Target, an HPr family phosphocarrier protein from Candidatus Poseidoniia: MAVENLVTVTNPVGLHARPVAQIVELARSLEVVITINKGETVGHGHSTLSMLAMGVVTGDEVVVRATGKDAEIAVQEVLAVLTSREPS

Starting design, an 89-residue minibinder: EEEEEEEEDLEELKEDIKEALERYRRNGKYNPEFRREILRVIRRAAKYYVRHARSEEQEELEEFLEANFDDEMLEIAARYIREFLRRYR

Folding the sequences together gives this model.
């Protein structure tokens, strides 16, 4: 199963260490492969540094992709992280 | 002319990082030289990470960095990685 959504990042910190940690835990807890794209730049949900290295900030548009058994819920959870209004 | 760089040894890089971290943690906020030293090894780590994409060595380095760097150092490493990636495509 493959799912993808375009989203504008509205969380106040962008793709910093804490949101990235949430996505990494999600990728490890679900049966899924997660990727995030900003243009040609790709971050992998199992790789903290790859996602930090994307340089995604508030206001950027990214494509969230997931493939696997849990792809639908994984995309929804990543969207929630990217649009959360409260930094954790 | 093509860039020619000696292949970095992962174990030597990890050792250099640990030594720089120890000096930085003990005296780094009072001595800018140790801060520069830690930035240099972070940059070396970022370059290694980019040059060894999709390898077990990259995964090993990532685990090492996540265990030893705080959030600020990881963010700095990520910025260097982004700069190196932009250079290669």
């Amino acid at each position: 199963m493959a799912v993808e959504n375009l989203v504008t990042v509205t969380n106040p910190v962008g793709l910093h260490a804490r949101p990235v940690a949430q996505i990494v835990e999600l990728a490890r807890s679900l049966e899924v492969v997660i990727t995030i794209n900003k243009g040609e730049t790709v971050g992998h949900g199992h790789s903290t540094l790859s996602m930090l290295a994307m340089g995604v900030v508030t206001g950027d548009e990214v494509v969230v992709r997931a493939t696997g058994k849990d792809a639908e819920i994984a995309v929804q959870e990543v969207l929630a992280v990217l649009t959360s209004r409260e930094p954790s | 002319e093509e860039e020619e760089e000696e292949e970095e040894d992962l174990e030597e890089l990890k050792e250099d990082i640990k030594e720089a971290l120890e000096r930085y943690r003990r005296n780094g906020k009072y001595n800018p030289e140790f801060r520069r030293e830690i930035l240099r090894v972070i940059r070396r780590a970022a370059k290694y990470y980019v040059r060894h994409a999709r390898s077990e060595e990259q995964e090993e380095l990532e685990e090492f960095l996540e265990a030893n760097f705080d959030d600020e150092m990881l963010e700095i490493a990520a910025r260097y990685i982004r700069e190196f990636l932009r250079r290669y495509r």

The site comprised target residues A17, T48, L49, S50, L52 and A53 in helices, and H16, S47 and G55 in loops. Binder Y49, in helix 3, and E62 and E66, in helix 4, made hydrogen bonds along the target's stretch from S47 to S50. Binder helix 5 contributed D71, E75, A78, I81 and R82. All structures and effects on binding described here were computed, and none was measured.

The first mutant, E to R at position 75, came out behind the starting design in the prediction. Binder E75 had rested against target H16 and hydrogen-bonded to the backbone of A17. Arginine could not be placed reliably, but it is a donor and probably could not take over glutamate's role as an acceptor.

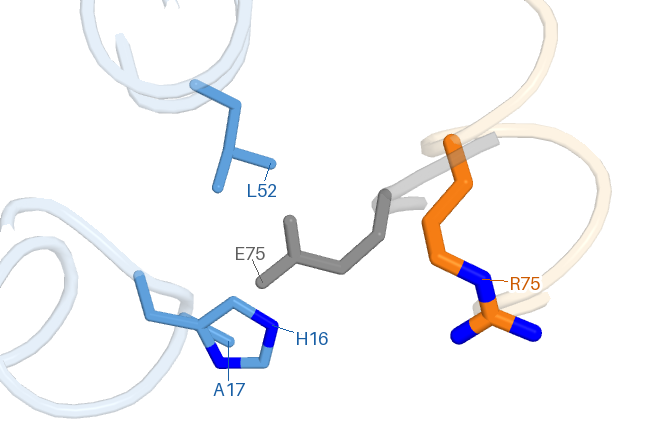
E to R at position 75, with the old side chain in gray, the new one in orange and target H16, A17 and L52 in blue. Only one of the repeated predictions is pictured each time, with dashes for its possible hydrogen bonds; the description keeps to bonds found in a majority of the models.

Replacing D with V at position 71 left the prediction about level. Aspartate had packed against target A17, whereas the short, branched valine only grazed it, and binder E62 lost its packing on target L49. The starting design remained the template, the best so far and the basis for further replacements.

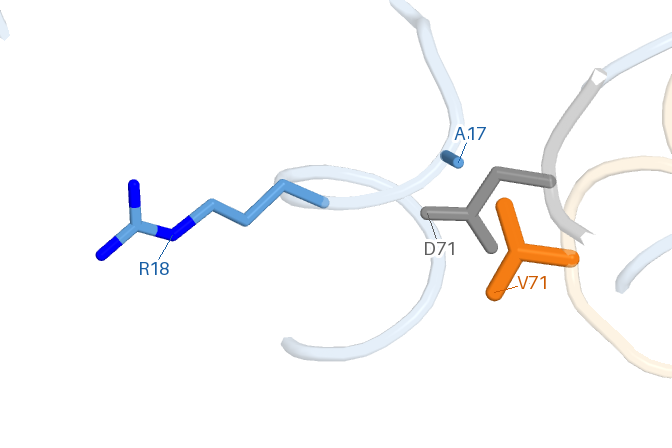
D to V at position 71, beside target A17 and R18.

With E to L at position 62, the predicted binding fell behind. Glutamate had hydrogen-bonded to target S47 and the backbone of T48 and L49. Leucine's position was uncertain, but its side chain can make no such bonds, which likely explains the loss.

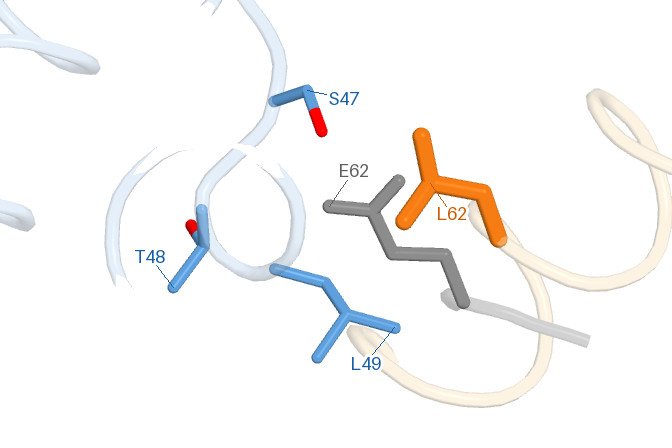
E to L at position 62, with target S47, T48 and L49.

A to K at position 78 came out far behind in the prediction. The alanine had sat against target L52 and A53. No dependable pose emerged for lysine, though a long, charged side chain would plausibly be too much for this nonpolar spot.

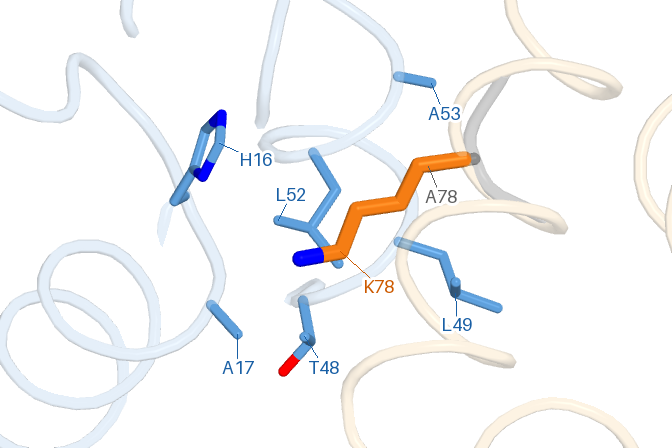
A to K at position 78, laid onto the earlier design's pose, near target L49, L52 and A53.

The prediction put D to M at position 71 ahead. Where aspartate had met only target A17, methionine reached both A17 and T48. Binder L74 also came to rest on target T48, although binder E62 lost its packing on target L49. A long, flexible, nonpolar side chain apparently covered surface that valine could not reach. This mutant became the template.

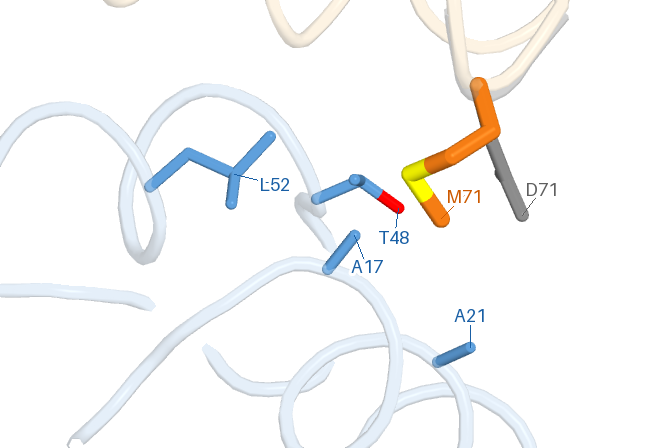
D to M at position 71, with the old binder laid onto the new pose, near target A17, A21, T48 and L52.

E to F at position 75 trailed the new template in the prediction. Here glutamate only brushed target H16, A17 and L52, while phenylalanine packed on H16. The contacts did not explain why closer packing fared worse.

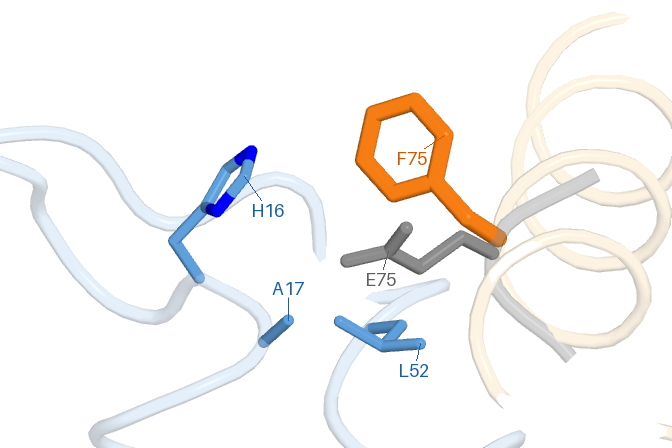
E to F at position 75, with target H16, A17 and L52.

Changing R to M at position 82 set the predicted binding far back. Arginine had donated a hydrogen bond to the backbone of target L52 and lain against A53. Methionine could not be modelled with confidence, but its lack of a side-chain donor suggested that the bond mattered.

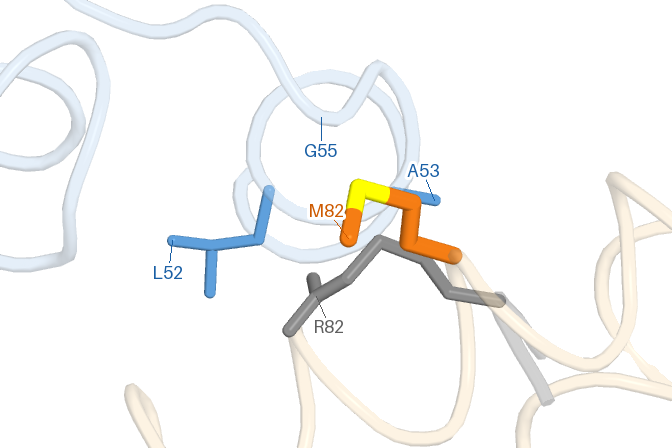
R to M at position 82, beside target L52, A53 and G55.

E to D at position 62 came out far ahead in the prediction. Both acids hydrogen-bonded to target S47, but aspartate no longer packed against it. The shorter side chain may have held the carboxylate in place with less strain, although no added contact accounted for the gain. The template now carried both M71 and D62.

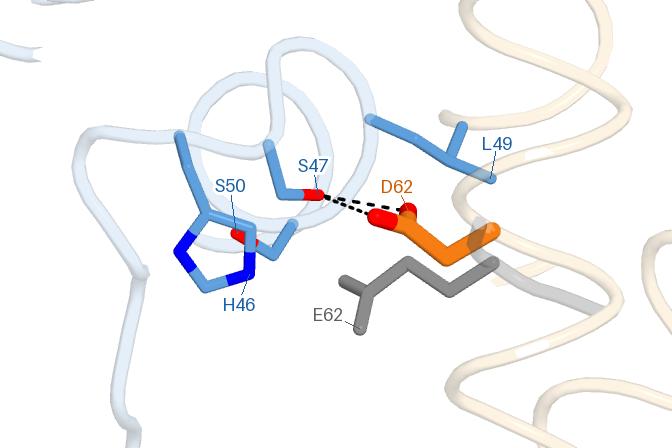
E to D at position 62, with target H46, S47, L49 and S50.

The next mutant, D to R at position 62, dropped far behind in the prediction. Arginine leaned on target S47 without the hydrogen bond. Binder E66 traded a bond to target T48 for bonds to S47 and the L49 backbone, and binder E75 gained packing on target L52. These additions apparently could not make up for losing the short acid.

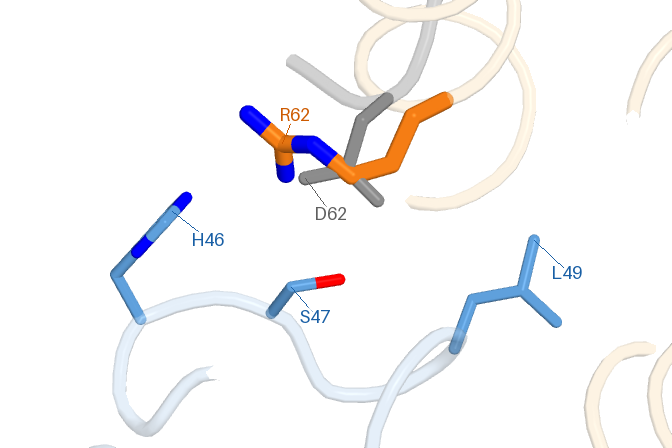
D to R at position 62, near target H46, S47 and L49.

Y to W at position 49 made little difference to the prediction. The binder's tyrosine had packed on target L49, and tryptophan extended that contact to S50. Either aromatic ring seemed to serve, and the template kept tyrosine.

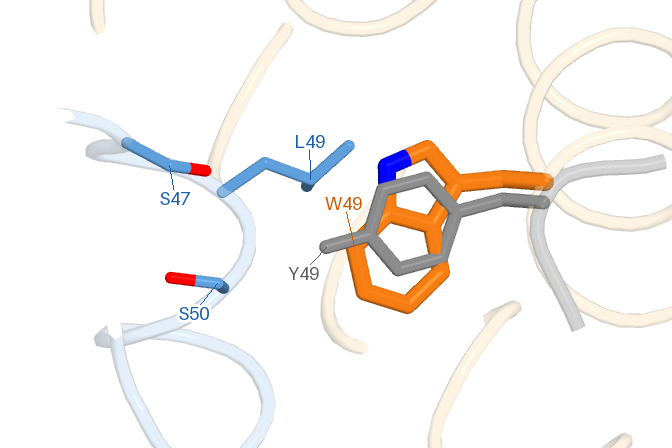
Y to W at binder position 49, with target S47, L49 and S50.

After I to V at position 81, the prediction stayed roughly even. Valine touched target L49 and A53 just as isoleucine had, so the extra carbon appeared dispensable. The template was unchanged.

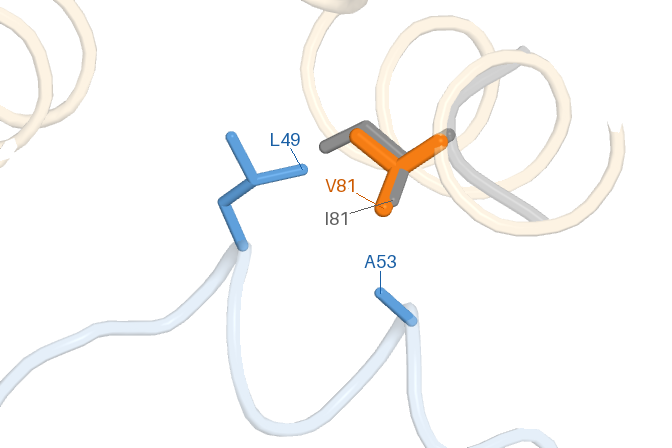
I to V at position 81, beside target L49 and A53.

N to V at position 68, in helix 4, landed far behind in the prediction. Neither residue made steady contact with the target, so the interface offered no explanation. Asparagine may have supported a local backbone shape that branched valine adopts poorly.

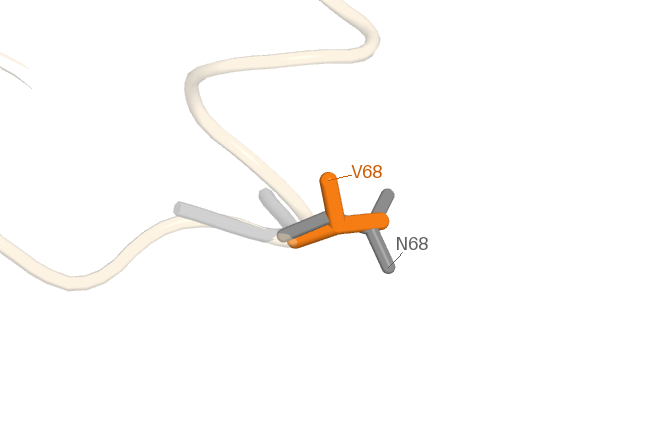
N to V at position 68, with the old binder laid onto the new pose and no target residue close enough to be drawn.

The prediction placed A to G at position 78 behind the template. Alanine's packing on target L52 and A53 gave way to faint contact with L49 and A53, although binder R82 gained contact with target G55. Together with the lysine result, this suggested a space suited to a methyl group. Glycine may also have loosened helix 5.

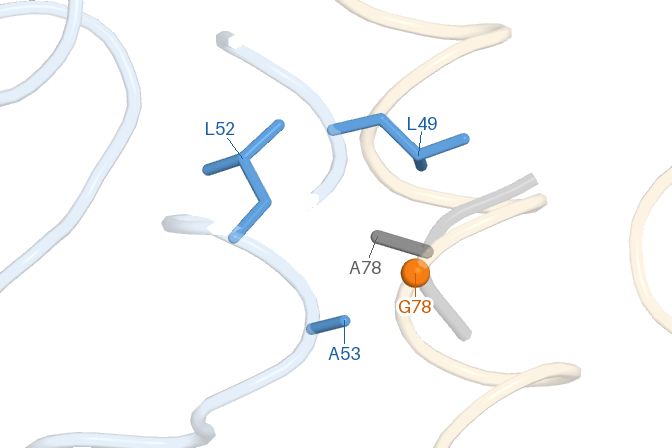
A to G at position 78, with target L49, L52 and A53.

M to D at position 71, restoring the starting residue, came out far behind in the prediction. Aspartate kept target A17 but lost T48, and binder A78 no longer packed on target A53. Binder Y49 and D62 gained contacts with target S47, as did binder E75 with target A17, without offsetting the loss. Methionine's nonpolar reach again seemed important.

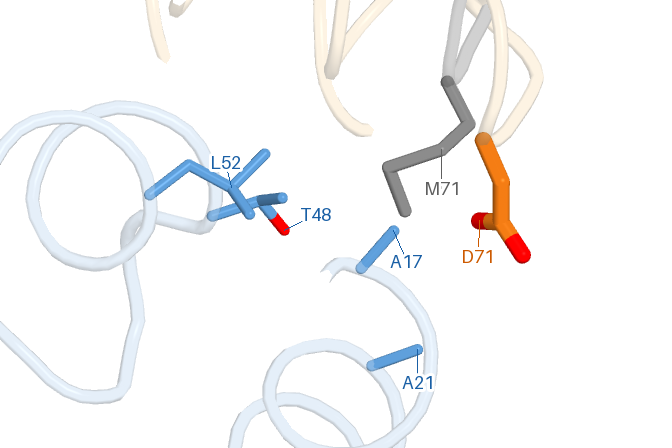
M to D at position 71, near target A17, A21, T48 and L52.

D to S at position 62 left the predicted binding far behind the template's. Serine still hydrogen-bonded to target S47, so that bond alone was not enough, and the carboxylate probably mattered. As with arginine at this position, binder E66 exchanged a bond to target T48 for bonds to S47 and the L49 backbone.

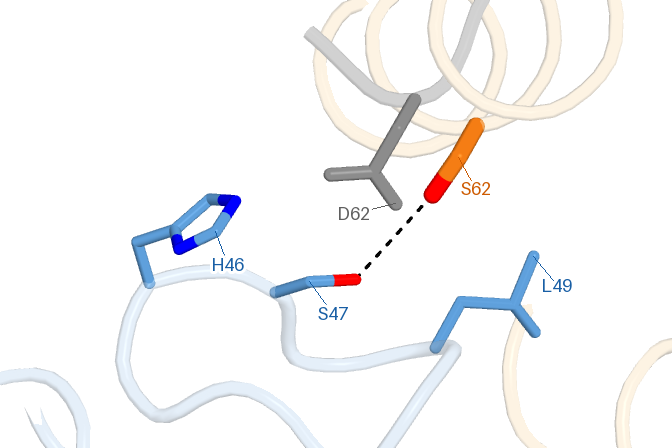
D to S at position 62, with target H46, S47 and L49.

R to K at position 25 came out about level in the prediction and was not carried forward. This helix 2 replacement preserved the positive charge, and neither side chain touched the target consistently.

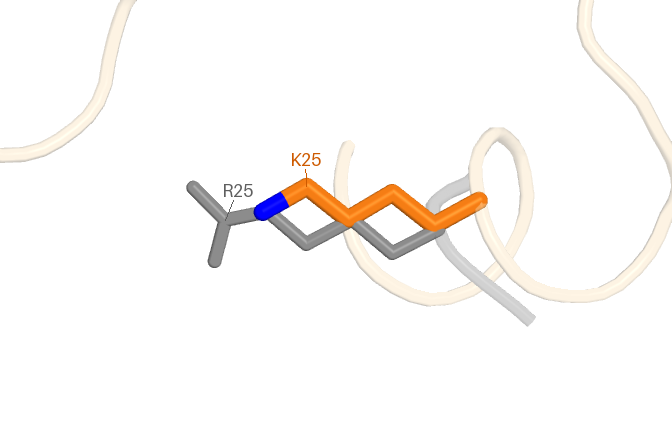
R to K at position 25, with no target residue close enough to be drawn.

The best design overall carried D to M at position 71 and E to D at position 62. It came out far ahead of the start in the prediction, with a confidently modelled interface.

Final design: EEEEEEEEDLEELKEDIKEALERYRRNGKYNPEFRREILRVIRRAAKYYVRHARSEEQEELDEFLEANFDMEMLEIAARYIREFLRRYR

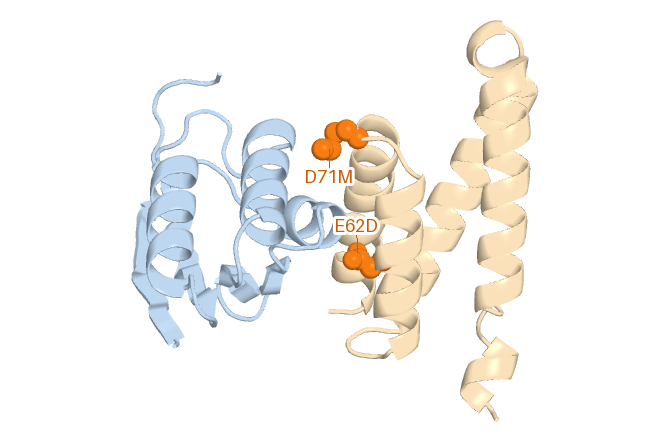
The whole final complex, with the target in pale blue, the binder in pale orange and the side chains that differ from the start as orange spheres.

The predictions favored a binder that combined nonpolar packing along helix 5 with well-placed polar groups. On the nonpolar side, that meant methionine at 71 spanning target A17 and T48, alanine at 78 against target L52 and A53, and isoleucine or valine at 81 against target L49 and A53. In helix 3, tyrosine or tryptophan at binder position 49 covered target L49. On the polar side, they favored a short acid at 62 for target S47 and arginine at 82 for the backbone of target L52. Binder E66 and L74 also met target T48, but neither was varied.

The choices to avoid, according to the predictions, were a nonacidic residue at 62, aspartate or valine instead of methionine at 71, lysine or glycine at 78, and methionine at 82. Binder E75 was also preferred to arginine or phenylalanine, and N68 to valine, even though neither held a firm target contact in the final model.